Substitutions in an antibody Fv against a PadR family protein

The starting design is an antibody Fv modelled against a transcription regulator PadR N-terminal domain-containing protein from Gammaproteobacteria. All structures and binding outcomes here are computed predictions, with nothing measured in an assay.

Target: MKKTATPKLSLNEAIIAHLLRQSSPDPLFGLELVRRSSTGKLQLKKGTIYVTLERMEKKGLVLSELETSPPPHIKEGDFYIPRRMYRLTPLGEQALAGLEEAVAQIPGFLVGS

Starting design: VH: QVQLVQSGAEVKKPGASVKVSCKAFGYTFTDSVIHWVRQAPGQGLEWVGWINANNGNAKYAQKFQGRVTMTRDTSISTAYMELSRLRSDDTAVYYCARLHFLGDVAFFRVWGQGTMVTVSS VL: DIQMTQSPSSVSASVGDRVTIACRASQDIYDNLNWYQQRPGKAPQLLIYAADVLESGVPSRFSGSGSGTDFTLTINSLQPEDFATYYCQQIQGGSSTFGGGTKLEIK

This is the structural model for those sequences.
């Protein structure tokens, strides 16, 4: 019988999981994740984001597919290069929720909590 | 070692056609797209088009529409670019390049050595 | 199509100088902007992808910056082998477009 095997999230993995949760059910591509993270001090970095996403997918925390519809600015029938789009899996959601619960149990760790 | 090896230099008369080959080594040819880029003597890089090595779909720059055809032969891991109705201003080095991408980021890491095509009467 | 405007078209500089080359896209391309170096008689070589990620084996004196529409390549402490032509490139939206190039010449 397999015990709970929810992977722990690194800080970057937690940021990615959070952004994907916020965007659900719409998937995000890598540079969009970088852009959305740029509003804070903990910005995701282009040099490591794709390795991080690959690692998360191997752990089952995210799933990826090539986009099946062009972006809105691309007209029907025009060629385009499909982007790899990511979404959070149920396991990824479970891992993020577990991290959030653990942090909430540390008195005063989050200001105003 | 990943590389692209192109066919040798060509000398053509105006009105003729030229077919340049680009053979891939060291990776699975059908996993990627081959781009073609040319450079006239002393000039910048000019994108000609691309071909998807897997399904054979291609896109051409508007300037070349109607004169260029890109094909591939997956059994020998080779892409081709054929340019017809050649003019003297088609004189250039023609490069193939492999499209690499990571999710949504794309770039040309591997280039062929170039094929000089000279169009003269 | 997305147009790429590269400036300056040429730069005269000395070994040891710092050189900055600019590239502007006609629309938002996020960070999907690449820089290539081309030495005379050779194929272009990738220097930087995704605006600021150095390709393996590229010296750290090269750096890139920018996002959206405005991008910069910087070469710190210019070396003799850096005298070449530099091109920016975008590849978003189903086609590829190069900037016009910047020829870096010895002063």

Binder residues are marked HC (heavy chain) or LC (light chain) and numbered sequentially along each chain. Unmarked residues belong to the target.

In CDR-L1, LC Tyr30 lies against a target helix, flanked by salt bridges from LC Asp28 to Arg35 and from LC Asp31 to Lys46. CDR-L2 also meets Lys46, through LC Ala50, LC Asp52 and LC Val53. CDR-H3 settles around target Leu31 and Tyr50, with HC Asp104 reaching Arg83 as well, while HC Trp50 and HC Lys59 in CDR-H2 rest on Phe79. This is the first working design, and any variant that scores above the working design replaces it.

1. Serine in place of LC Tyr30 scores far below the working design. The tyrosine packs against target Phe29, Leu31, Glu32 and Arg35 and hydrogen bonds to Glu32, whereas the variant has no reliable modelled placement. Serine keeps a hydroxyl, but probably lacks the reach and broad surface that the ring supplies.

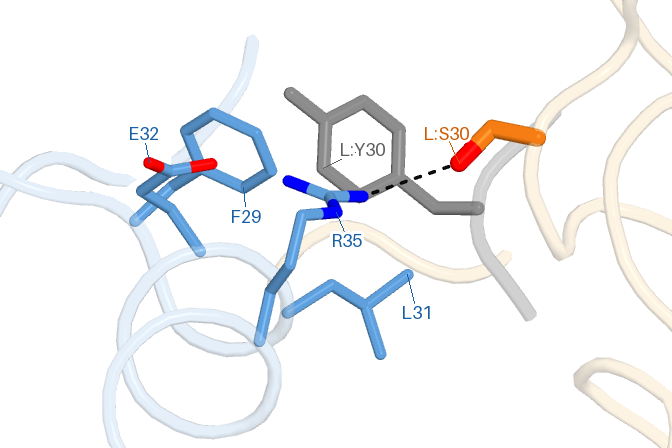
Serine (orange) in place of LC Tyr30 (gray), with target Phe29, Leu31, Glu32 and Arg35 in blue. In every panel, a dashed line is a polar contact in that particular model; some don't hold up in repeat predictions, and the text doesn't count them.

2. With glutamate in place of LC Asp28, predicted affinity is much lower. The aspartate pairs with target Arg35, and the variant cannot be docked with confidence. Since the charge is unchanged, the likely issue is geometry: an extra methylene may misplace the carboxylate or unsettle CDR-L1.

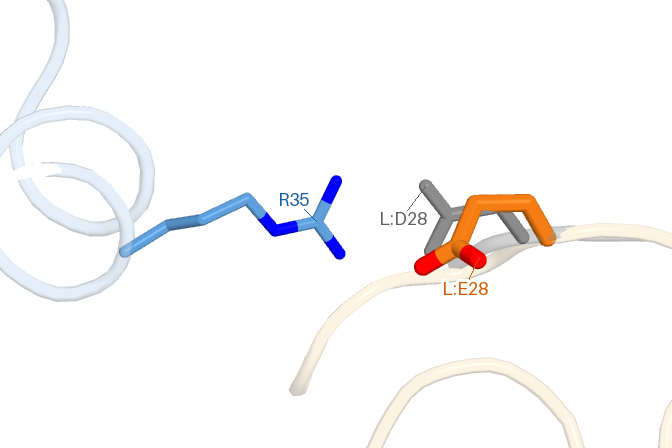
Glutamate in place of LC Asp28, overlaid on the earlier pose beside target Arg35.

3. Tryptophan in place of LC Gln92 is predicted to bind better, and it enters the working design. The glutamine in CDR-L3 has no consistent partner, while tryptophan lies against target His73. Its large, flat indole plausibly provides packing that a flexible amide cannot.

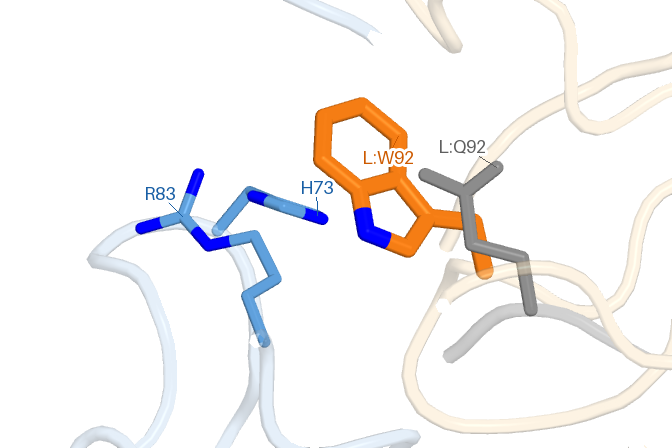
Tryptophan in place of LC Gln92, with target His73 and Arg83.

4. Methionine in place of HC Leu99 scores about level with the working design, so leucine stays. This CDR-H3 position goes from no lasting contact to touching target Ile81, and LC Trp92 gains packing with Phe29 and a hydrogen bond to His73. Added contacts evidently need not raise predicted affinity.

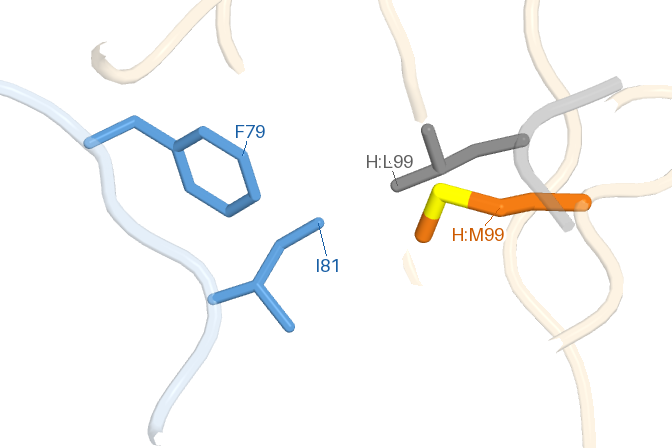
Methionine in place of HC Leu99, with target Phe79 and Ile81.

5. The variant with isoleucine in place of LC Asp31 is expected to be a much weaker binder. Aspartate sits against target Leu31 and Lys46 and forms a salt bridge with the lysine; with isoleucine, the binding mode is uncertain. A hydrocarbon might suit Leu31, but it cannot replace the charge pairing, which probably matters more.

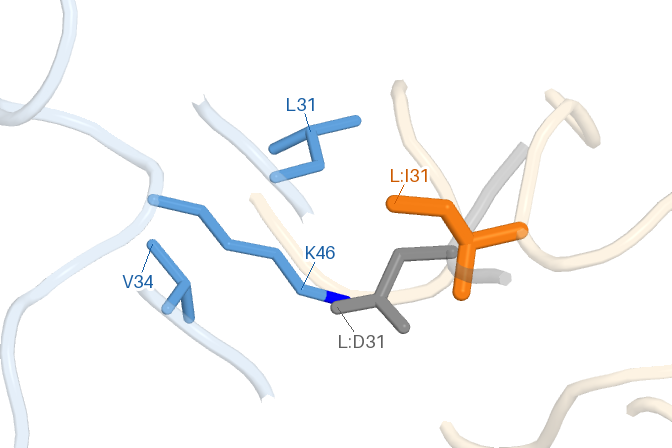
Isoleucine in place of LC Asp31, with target Leu31, Val34 and Lys46.

6. Phenylalanine in place of LC Ala50 is predicted to bind far worse. The alanine fits against target Lys46, and no dependable complex emerges for the variant. A phenyl ring may be too large here, crowding the lysine where it meets its acidic partners.

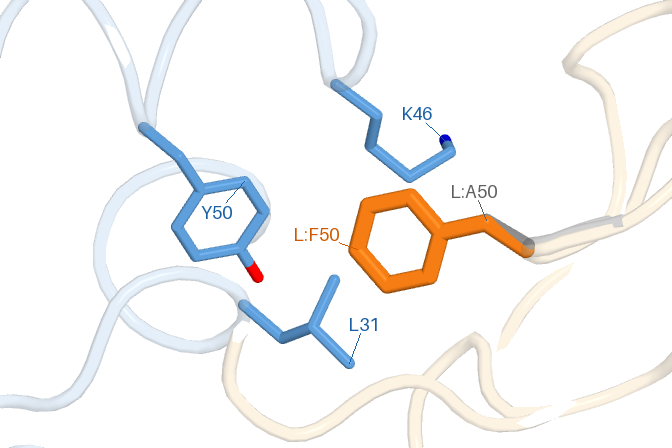
Phenylalanine in place of LC Ala50, overlaid on the earlier pose with target Leu31, Lys46 and Tyr50.

7. Proline in place of HC Val33 scores above the working design and is kept. Neither residue at this CDR-H1 position holds a contact with the target. LC Trp92 picks up packing with Phe29 and a hydrogen bond to His73, but those also appear in trial 4 without benefit, so the contacts do not explain the result. Proline may help by restricting the loop's shape.

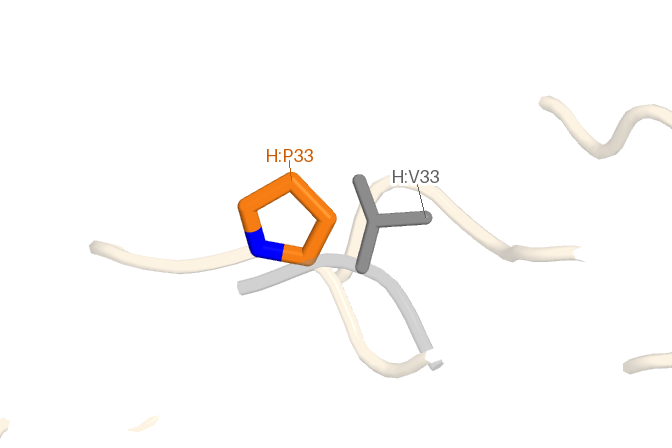
Proline in place of HC Val33, with no target residue near enough to draw.

8. Predicted affinity is higher with serine in place of LC Asn32, which is carried forward. Both CDR-L1 side chains only graze target Leu31. Elsewhere, HC Asp104 gains a backbone hydrogen bond with Tyr50, HC Val105 leaves Tyr50, and LC Trp92 loses a backbone hydrogen bond with His73. This mixed exchange gives no clear cause, though a smaller residue may let nearby loops settle differently.

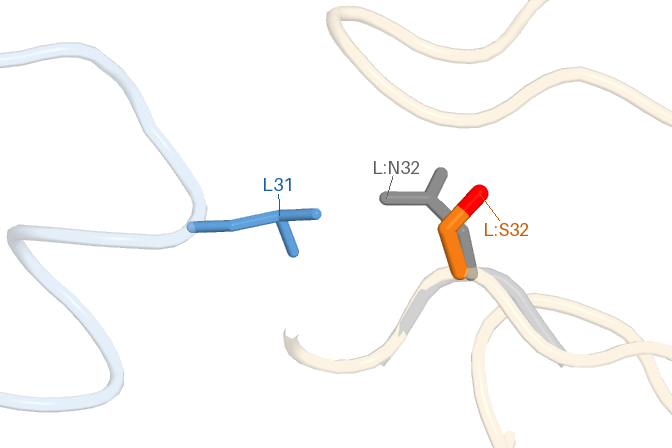
Serine in place of LC Asn32, beside target Leu31.

9. Proline in place of LC Asp52 scores far below the working design. Proline still touches target Lys46, but the aspartate's salt bridge is gone. That suggests the lysine needs a negative partner here, although proline could also strain the CDR-L2 backbone.

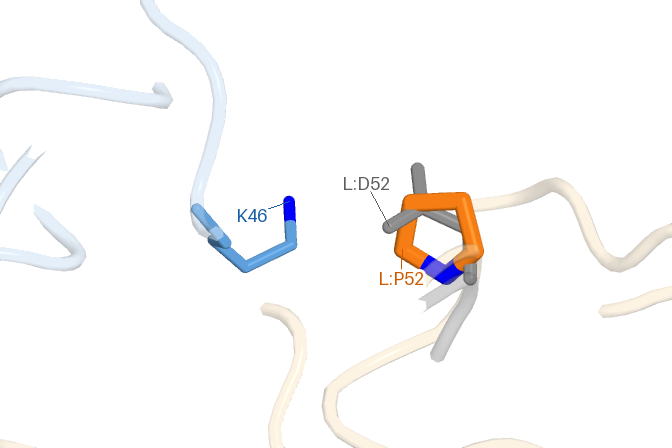
Proline in place of LC Asp52, beside target Lys46.

10. With leucine in place of HC Val105, the Fv is expected to be a stronger binder and becomes the working design. Valine by now touches only target Leu31, while leucine spans Leu31 and Tyr50, so its extra length probably fills this hydrophobic patch better. Nearby, HC Trp50 gains Tyr80, HC Asn57 gains Phe79 and HC Asp104 gains Arg83. In exchange, HC Leu102 eases off Tyr50, and HC Asp104 gives up Phe29 and its hydrogen bond to the Leu31 backbone.

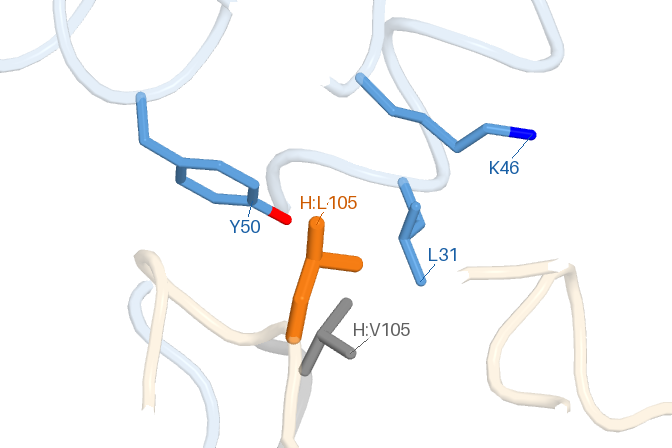
Leucine in place of HC Val105, with target Leu31, Lys46 and Tyr50.

11. Alanine in place of LC Gly93 is predicted to bind worse. The glycine in CDR-L3 makes a main-chain hydrogen bond with the backbone of target Ile81, which alanine trades for packing against Ile74. HC Trp50 also loses Tyr80 and Ile81, though HC Lys59 and HC Asp104 gain contacts. Even a methyl group seems to hinder the close approach of the backbones.

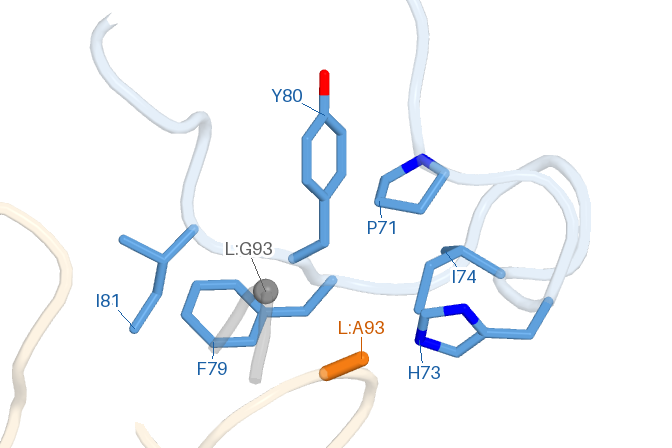
Alanine in place of LC Gly93, with target residues including Ile74, Tyr80 and Ile81.

12. For glutamate in place of LC Gly94, predicted affinity is much lower. Glycine just brushes target Ile81, whereas glutamate lies against Tyr80. Despite some gains elsewhere, HC Trp50 loses Tyr80, the framework residue LC Ile2 loses His73, and HC Lys59 loses a salt bridge to Asp78. A long, charged side chain probably fits poorly beside this largely hydrophobic stretch of target loop.

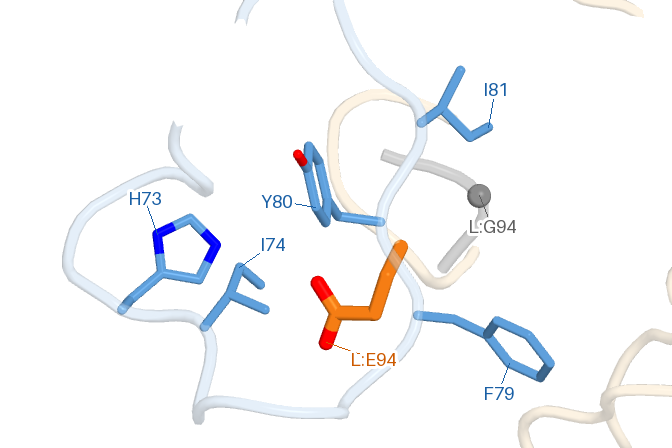
Glutamate in place of LC Gly94, with target residues including His73, Tyr80 and Ile81.

13. Tyrosine in place of LC Trp92 scores below the working design. Tryptophan at this stage covers target Pro71, Pro72, His73 and Arg83, with a backbone hydrogen bond to His73. Tyrosine keeps the His73 packing and hydrogen bonds to Arg83, but leaves the prolines. The Fv shifts, bringing other HC residues onto Phe79 and taking HC Trp50 off Tyr80 and Ile81. The larger ring system appears to suit this broad surface better.

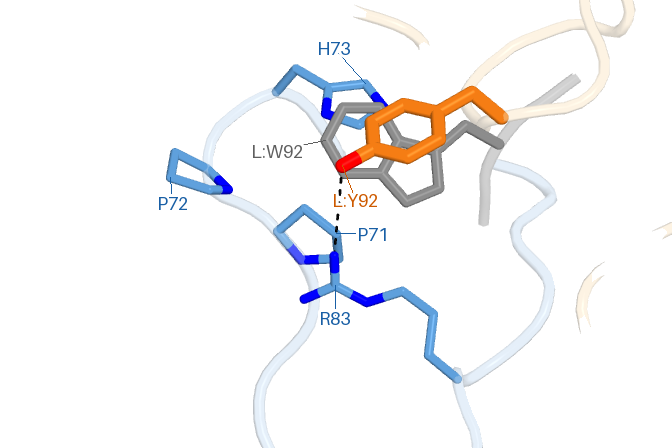
Tyrosine in place of LC Trp92, with target Pro71, Pro72, His73 and Arg83.

14. Aspartate in place of LC Tyr30 is expected to give a far weaker binder. The tyrosine's contacts with target Phe29, Leu31, Glu32 and Arg35 give way to a complex too uncertain to interpret. As with serine, the missing ring is the likeliest cause, and any attraction to Arg35 may be offset by repulsion from Glu32.

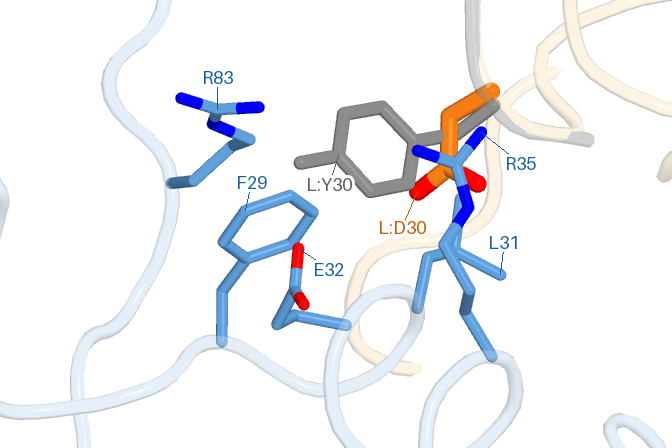
Aspartate in place of LC Tyr30, overlaid on the earlier pose with target Phe29, Leu31, Glu32, Arg35 and Arg83.

15. With proline in place of HC Leu102, the Fv is predicted to bind much worse. Either residue only skims target Tyr50, so direct contact does not account for the drop. HC Lys59 and HC Asp104 gain contacts, but HC Phe101 loses Ile81, LC Ile2 loses His73 and LC Trp92 loses Pro71. Proline may reshape CDR-H3, with effects that spread across the interface.

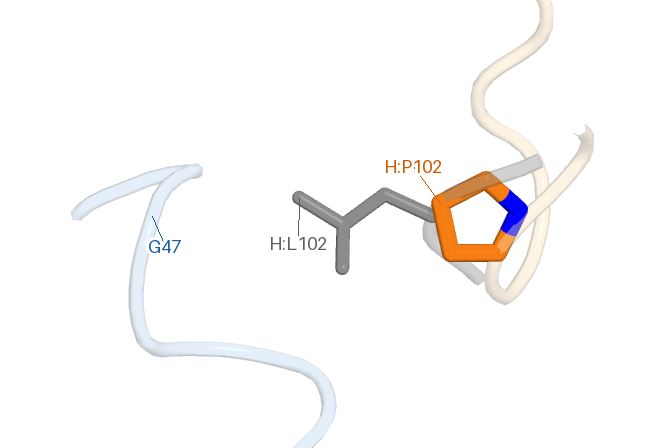
Proline in place of HC Leu102, near target Gly47.

16. Isoleucine in place of LC Asp52 scores far below the working design. It removes the carboxylate that pairs with target Lys46, and the variant finds no convincing placement. Together with the proline result, this points to lost charge as the shared problem.

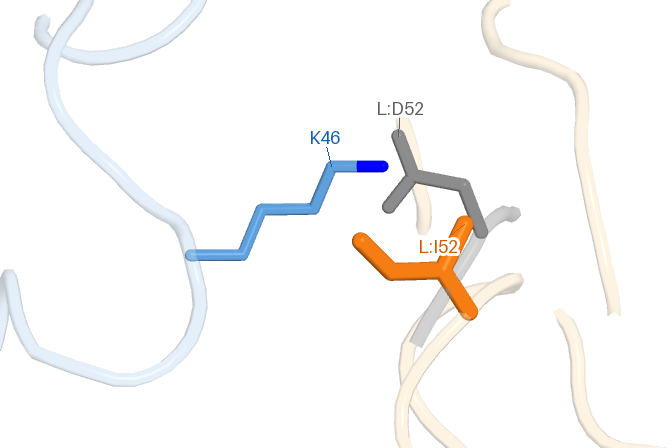
Isoleucine in place of LC Asp52, beside target Lys46.

The best design overall is the one from trial 10, with predicted affinity far higher than the start. It carries tryptophan in place of LC Gln92, proline in place of HC Val33, serine in place of LC Asn32 and leucine in place of HC Val105, and its interface is modelled with confidence.

Final design: VH: QVQLVQSGAEVKKPGASVKVSCKAFGYTFTDSPIHWVRQAPGQGLEWVGWINANNGNAKYAQKFQGRVTMTRDTSISTAYMELSRLRSDDTAVYYCARLHFLGDLAFFRVWGQGTMVTVSS VL: DIQMTQSPSSVSASVGDRVTIACRASQDIYDSLNWYQQRPGKAPQLLIYAADVLESGVPSRFSGSGSGTDFTLTINSLQPEDFATYYCQQIWGGSSTFGGGTKLEIK

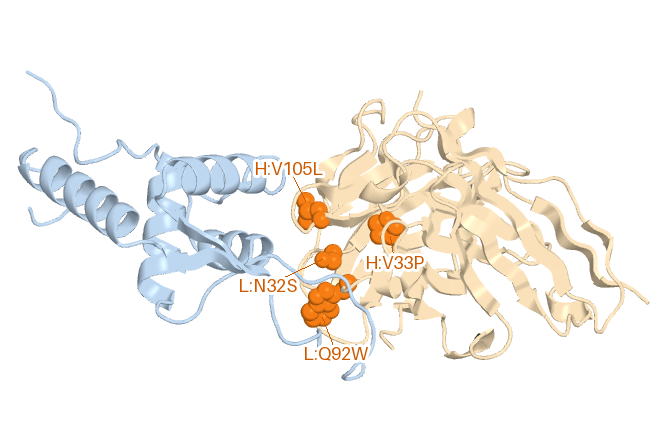
The whole final complex, with the target pale blue, the binder pale orange and side chains that differ from the start as orange spheres.

For this target, the predictions favor acidic partners for its basic residues: aspartate at LC 28 for Arg35, and at LC 31 and LC 52 for Lys46. They also favor well-sized packing groups, with tyrosine at LC 30 against the helix bearing Leu31 and Glu32, tryptophan at LC 92 across Pro71 to His73, and leucine at HC 105 between Leu31 and Tyr50. HC Trp50 on Phe79 to Ile81 and HC Asp104 against Tyr50, Arg83 and Arg84 also carry the modelled interface, though neither is varied here.

Small residues are preferred where the fit looks close: alanine at LC 50 and glycine at LC 93 and LC 94. Serine at LC 32 and proline at HC 33 are favored too, probably for indirect reasons. The predictions argue against neutralizing the partners of Lys46, lengthening LC Asp28, shrinking LC Tyr30 or LC Trp92, adding bulk at the small positions, and putting proline at HC 102.